Researcher: The target is the phosphocarrier protein HPr from Desulfobulbaceae.

Target sequence: MTVLQKEMKVGIHCGVHGRVAVKLAEIAEKNKVDMEIISEKEQVNCRSILEVLGLALVQGSHICVRAEGKQAAKALITVKSLLAGQKI

Starting nanobody, numbered sequentially: QVQLQESGGGLVQAGGSLRLSCAASGSISSIGVTGWYRQAPGKEREFVAGITRAGRTHYADSVKGRFTISRDNAKNTVYLQMNSLKPEDTAVYYCAVVLRYWDPELGRYRSSGPYWGQGTQVTVSS

The two are predicted to dock like this:
């Protein structure tokens, strides 16, 4: 259906830690999207908390987030806000 | 291809401590992340702690400061030291691993899993 991707920067001071990884999985589930993070030479599924943690993303990391589904645009907006350290 | 054996669960009084072990065998060189989840009766399985290949550790807010995840590479074993246990920590604790593969067609590492152990019961009495 709809496939969108967007470059994002991790703005969270402590990086993508456990709570952020849980929220990423929740965003994918709530919006019914197939969502992945692409970082350098790695690609992981956002619904998998352990895969996301394995990326070891820190503040300032540049990533590409890809979402597939009817709500892909909404999901990417929400992810961008989350990674900027905003309440979602 | 990878087998996980949890141990160390049991019955303990509130305020006590337990150490869980997760011994891995098989295709262990492919393990990228190891973690612990737990599931209380009637609830969904929830993330507890994880340790990456590089040794970075992560915790759920509810256990931060009380639980410590660590790894002994010589034994291929990951531990969860659980201190200051509370009745709400009562659950079956599951070890999980995510395997990491190089995909030459995509030129990227991909992941498979999580692969689960059988679980070990932790019961904290008041």
């Amino acid at each position: 259906m709809t496939v969108l991707q967007k470059e994002m920067k991790v703005g969270i001071h402590c990086g993508v830690h456990g709570r952020v990884a849980v929220k990423l999985a929740e965003i994918a589930e709530k919006n019914k999207v197939d969502m992945e993070i692409i970082s350098e030479k790695e690609q992981v599924n956002c619904r998998s908390i352990l895969e996301v943690l394995g990326l070891a993303l820190v503040q300032g990391s540049h990533i590409c987030v890809r979402a597939e589904g009817k709500q892909a645009a909404k999901a990417l907006i929400t992810v961008k806000s989350l990674l900027a350290g905003q309440k979602i | 291809q990878v087998q996980l054996q949890e141990s160390g669960g049991g019955l303990v009084q509130a305020g006590g401590s337990l150490r869980l072990s997760c011994a891995a065998s098989g295709s262990i060189s492919s393990i990228g992340v190891t973690g612990w989840y737990r599931q209380a009766p009637g609830k969904e399985r929830e993330f507890v702690a994880g340790i990456t290949r590089a040794g970075r550790t992560h915790y759920a807010d509810s256990v931060k400061g009380r639980f410590t995840i660590s790894r002994d590479n010589a034994k291929n074993t990951v531990y969860l030291q659980m201190n200051s246990l509370k009745p709400e920590d009562t659950a079956v604790y599951y070890c999980a691993v995510v395997l990491r593969y190089w995909d030459p067609e995509l030129g990227r590492y991909r992941s498979s899993g999580p692969y689960w152990g059988q679980g070990t019961q932790v019961t904290v009495s008041s």

All structures and binding effects here are predicted by computation, and none is measured.

What does the change A96W do in the binder's CDR3?

Modeller: A96W ranks worse than the starting design, which stays the template. The alanine only grazes target L50, and with tryptophan the binder has no reliable placement. The large ring may be hard to accommodate here.

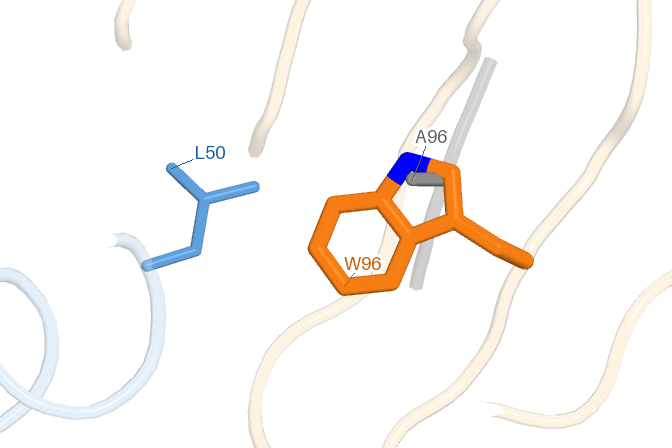
A96W beside target L50, with the old side chain gray, the new one orange and target residues blue, as in every close-up. Throughout, dashed lines are the polar contacts of just the one model drawn; some don't hold up in repeat predictions, and the text doesn't count them.

Researcher: What about V33N, in CDR1?

Modeller: V33N ranks better and becomes the template. Valine simply rests against target L50. Asparagine keeps that contact and also hydrogen-bonds to the L50 backbone, which a hydrocarbon side chain cannot do. This plausibly outweighs the losses elsewhere: binder F47 leaves L50, and binder R56 gives up its hydrogen bond to the backbone of target C14.

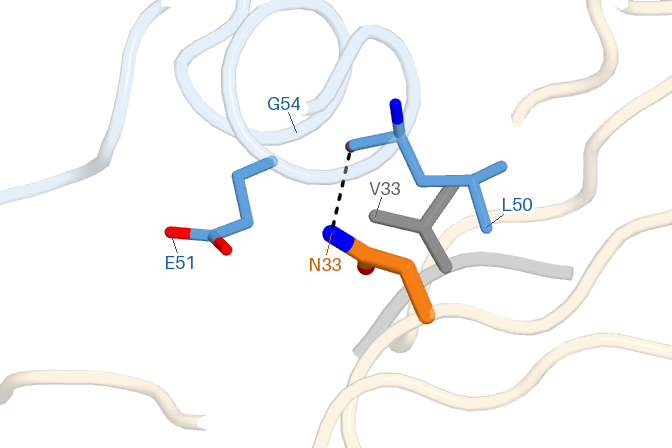
V33N with target L50, E51 and G54.

Researcher: And G35A, in the same loop?

Modeller: With G35A the candidate ranks worse. Glycine hardly reaches target L50, whereas alanine's methyl group sits against it. Added contact with a leucine would ordinarily look helpful, so the contacts leave this result unexplained.

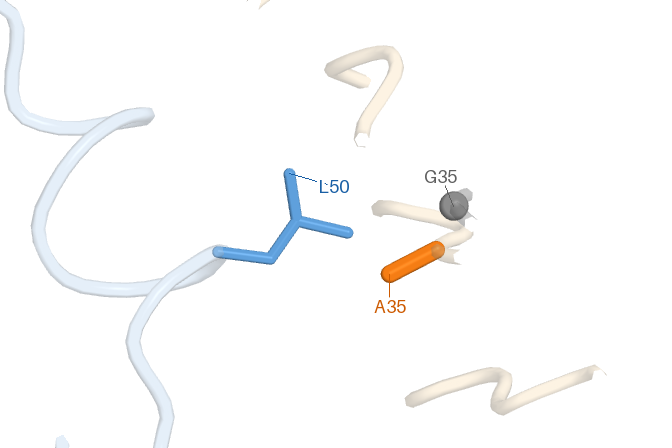
G35A next to target L50.

Researcher: How does H58V fare in CDR2?

Modeller: H58V ranks worse. Both side chains lie against target L53, and binder R56 even gains a hydrogen bond to that residue's backbone. Perhaps the flat histidine ring covers the leucine better than a short, branched valine.

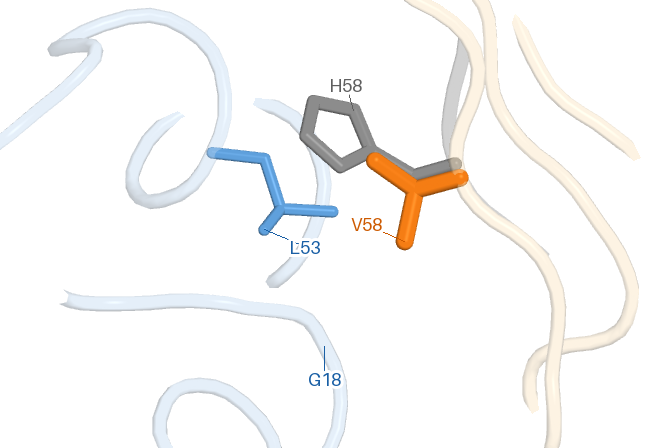
H58V with target G18 and L53.

Researcher: What happens with an aromatic ring at binder position 33, N33Y?

Modeller: N33Y ranks far worse. Asparagine both touches target L50 and bonds to its backbone, while the tyrosine candidate cannot be placed with confidence. A site that suits a compact amide probably lacks room for the ring.

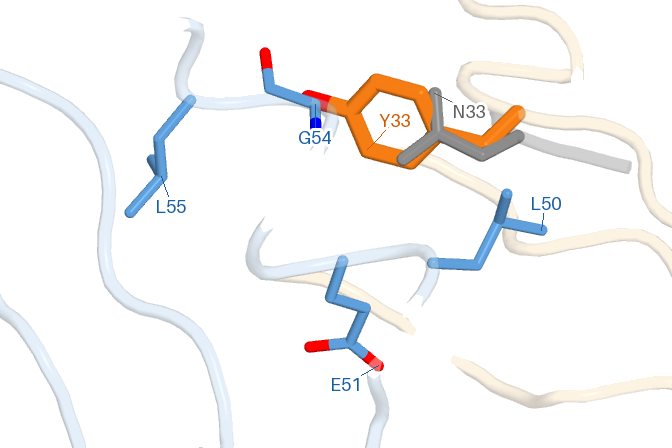
N33Y with target L50, E51, G54 and L55.

Researcher: Suppose the binder takes a small polar residue, G35S?

Modeller: The G35S candidate ranks far worse. Glycine's light touch on target L50 gives way to an uncertain binding arrangement, so there are no dependable new contacts from which to read a cause.

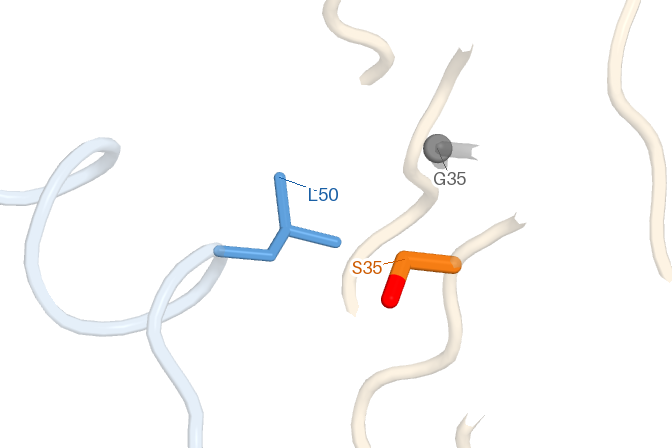
G35S beside target L50.

Researcher: What does Y109K do in CDR3?

Modeller: Y109K ranks worse. The main-chain hydrogen bonds to target K41 and Q43 survive, but tyrosine's contact with target E42 disappears. Despite its positive charge, lysine forms no salt bridge with that glutamate, so the lost packing seems to go uncompensated.

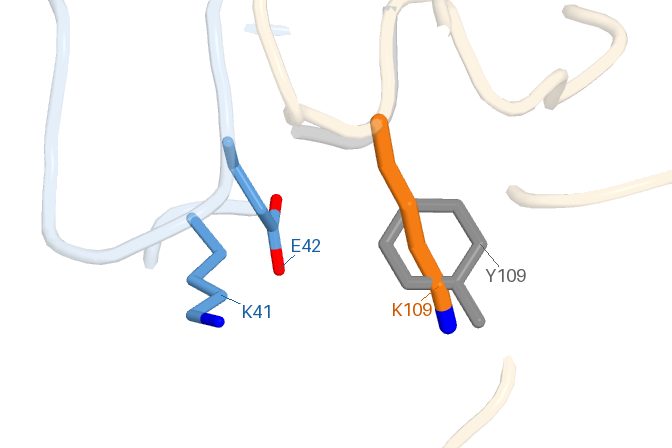
Y109K with target K41 and E42.

Researcher: And a proline in CDR1, G35P?

Modeller: G35P ranks about the same, and the template keeps glycine. Proline lies against target I49 and L50, where glycine only skims L50. However, the binder also sits differently on the target, so this compares whole arrangements as well as side chains.

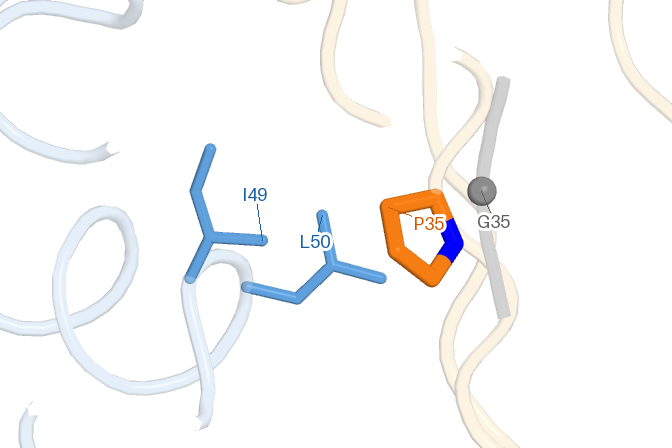
G35P with target I49 and L50, the old binder overlaid on the new pose.

Researcher: What about proline in CDR3, A96P?

Modeller: A96P ranks far better and joins V33N in the template. Alanine brushes target L50, while proline has no lasting target contact. Elsewhere, binder T52 comes to rest on target L53, and binder N33 loses its hydrogen bond to the L50 backbone. These contacts hardly explain so large a gain. Proline restricts the backbone, so it may act indirectly by shaping the base of CDR3.

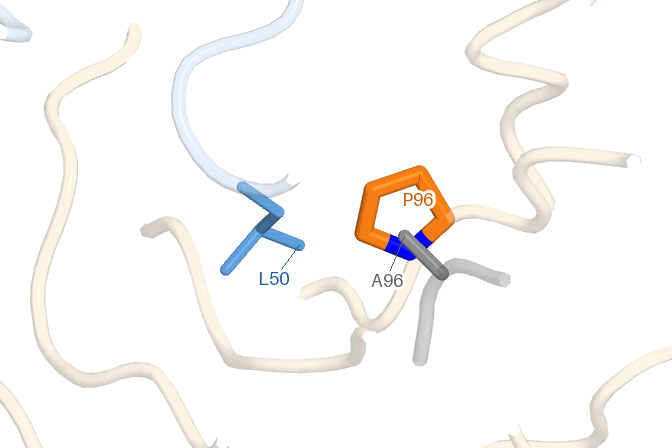
A96P with target L50.

Researcher: Further along CDR3, what comes of R110G?

Modeller: R110G makes the candidate rank far worse. Arginine forms a salt bridge with target E36 and lies along target Q43, whereas glycine retains only a faint touch on Q43. Losing the charge pair and the packing is the likely cost, and glycine may also loosen the loop.

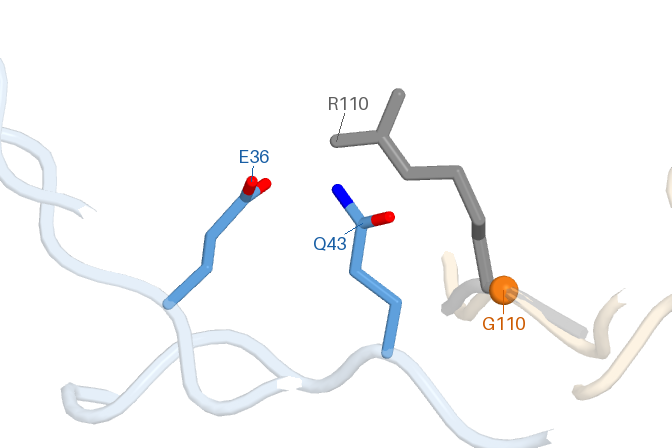
R110G with target E36 and Q43.

Researcher: What if N33V restores the binder's original valine?

Modeller: N33V ranks far worse. In this template, asparagine contacts target L50 and E51 and hydrogen-bonds to E51. Valine touches target L50 and G54 but offers the glutamate no polar partner, which probably matters. Binder T52 also leaves target L53 and G54, and binder K64 comes near target R19, bringing like charges together.

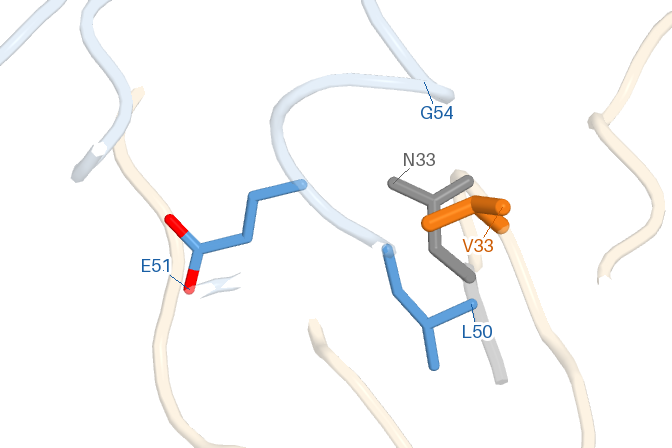
N33V with target L50, E51 and G54.

Researcher: How does an acidic residue do in CDR1, with G35E?

Modeller: G35E ranks worse. Where glycine scarcely meets target L50, glutamate contacts S48 and L50 and hydrogen-bonds to the backbone of I49 and L50. Other gains include a bond from binder Y37 to the backbone of target R47. But binder F47 and T52 come off target L53, and T52 off G54. Those losses, or the cost of burying a charge, may outweigh the gains.

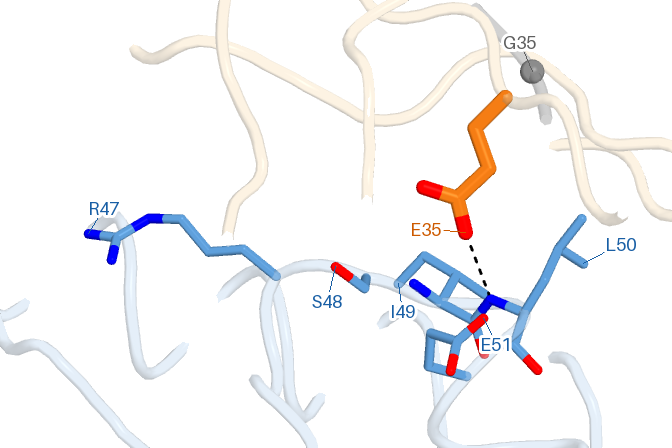
G35E with target R47, S48, I49, L50 and E51, the old binder superimposed on the new pose.

Researcher: And a basic residue in CDR3, S111K?

Modeller: The candidate with S111K ranks worse. Serine sits against target E51. Lysine forms salt bridges with target E42 and E51 and touches V44, but binder R110 loses its bridge to target E36. New charge pairs may not repay the cost of shedding water and disturbing the neighbouring arginine.

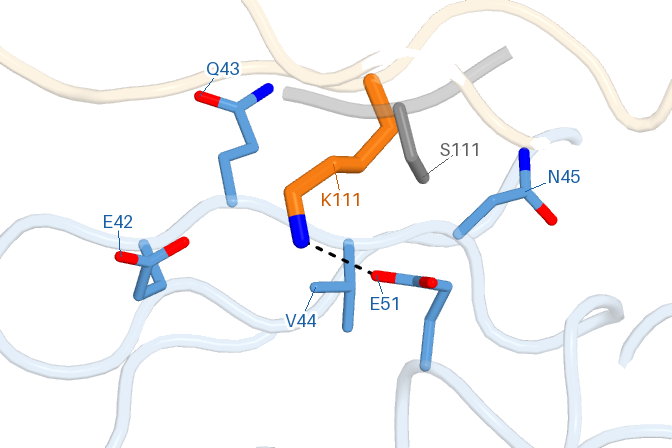
S111K with target E42, Q43, V44, N45 and E51.

Researcher: What does G113S do in that loop?

Modeller: G113S ranks better and is carried into the template. Glycine has no persistent target contact, while serine rests against target N45. Binder S111 gains a main-chain hydrogen bond with target Q43 and contact with V44, and binder V98 meets target S48. Although binder F47 and T52 leave target L53, a closer fit of CDR3 along the target's strand appears to compensate.

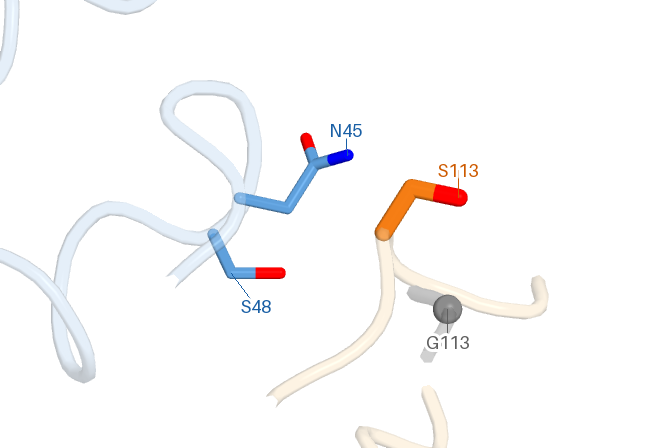
G113S with target N45 and S48, the old binder laid over the new pose.

Researcher: How about a large side chain in CDR1, G35Y?

Modeller: G35Y ranks worse. In place of glycine's glancing contact with target L50, tyrosine covers S48 through E51 and hydrogen-bonds to E51 and the backbone of I49 and L50. Binder Y37 also bonds to the backbone of target R47. Yet binder R53 loses its salt bridge with E51, binder F47 leaves L50, and binder R108 no longer lies against target Q43. The ring seems to gain its contacts at the expense of more useful ones.

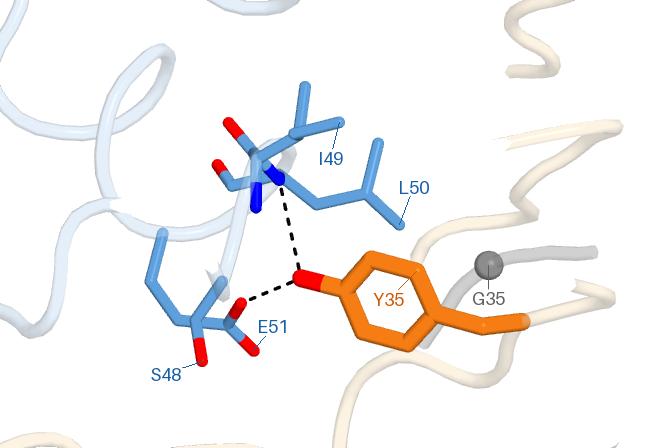
G35Y with target S48, I49, L50 and E51.

Researcher: What about a different polar residue at binder position 33, N33T?

Modeller: With N33T the design ranks far worse. Asparagine here touches target L50 and E51, bonds to the L50 backbone, and bonds to E51 through both its side chain and main chain. Threonine keeps only the packing against L50. Binder S111 also loses hydrogen bonds to target N45 and E51, and binder S113 leaves N45. Polarity alone seems insufficient without the amide's reach and geometry.

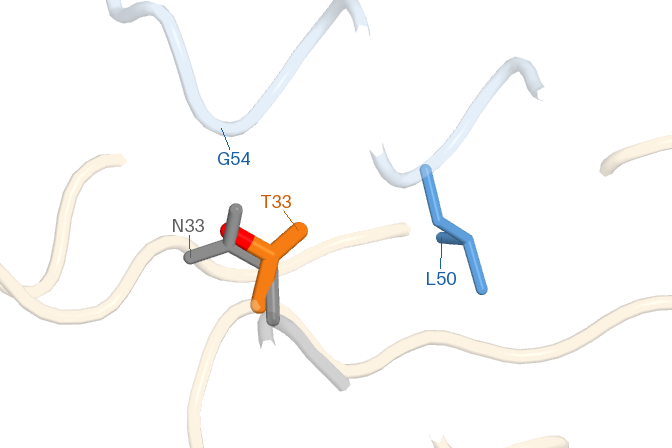
N33T with target L50 and G54, the old binder overlaid on the new pose.

Researcher: And Y109R in CDR3?

Modeller: Y109R ranks about level with the template, so tyrosine stays. Both residues make main-chain hydrogen bonds with target K41 and Q43, and binder Y37 gains contact with target I49. In this template tyrosine no longer leans on target E42, which may be why replacing it costs less than it does in the earlier lysine candidate.

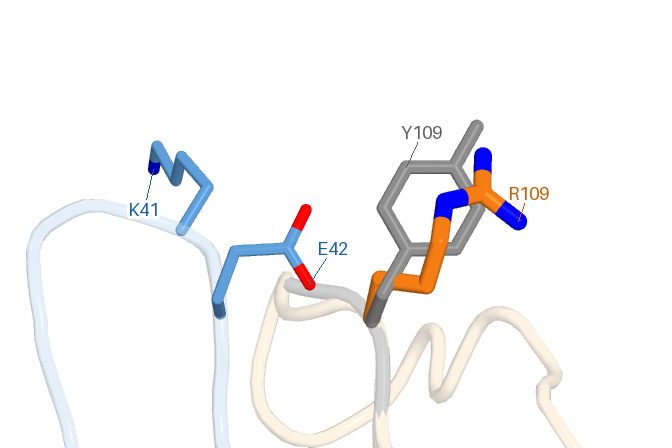
Y109R with target K41 and E42.

Researcher: Which design is best overall?

Modeller: The template carrying V33N/A96P/G113S. It ranks far better than the start, and its interface is predicted with confidence.

Final sequence: QVQLQESGGGLVQAGGSLRLSCAASGSISSIGNTGWYRQAPGKEREFVAGITRAGRTHYADSVKGRFTISRDNAKNTVYLQMNSLKPEDTAVYYCPVVLRYWDPELGRYRSSSPYWGQGTQVTVSS

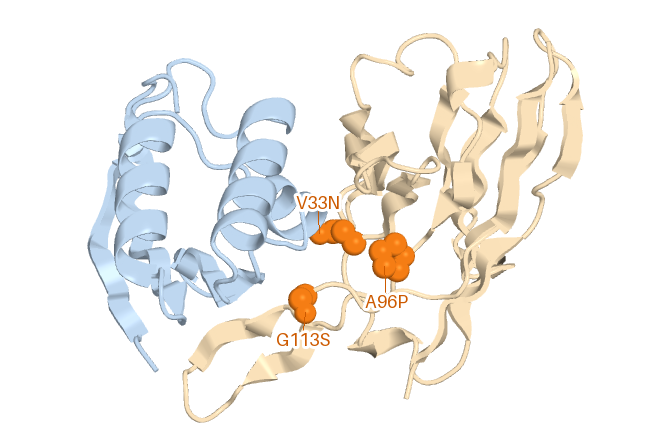
The whole final complex, with the target pale blue, the binder pale orange and the side chains changed by V33N/A96P/G113S as orange spheres.

Researcher: What does this target want from a binder?

Modeller: The predictions favor a binder that engages both a helical patch and the neighbouring strand. On the helix, binder F47 covers target I49 and L50, and binder H58 lays its ring against L53. Position 33 favors asparagine, whose compact amide finds the L50 backbone and E51, over valine, threonine or tyrosine.

Along the strand and its adjoining loop, the main chain of binder residues 109 and 111 pairs with target K41, Q43 and N45. Small serines suit binder positions 111 and 113, while 109 accepts tyrosine or arginine in the final setting. Proline is favored at 96, probably for loop shape. Complementary charges surround these contacts: binder R110 with target E36, R100 with E42, R53 with E51, and D61 with R19. Of these binder residues, only R110 is probed by a change of its own.

The predictions argue against removing that arginine, placing tryptophan at 96 or putting lysine at 111. They also favor leaving glycine at 35, where no replacement tried ranks better, even those that touch much more of the target.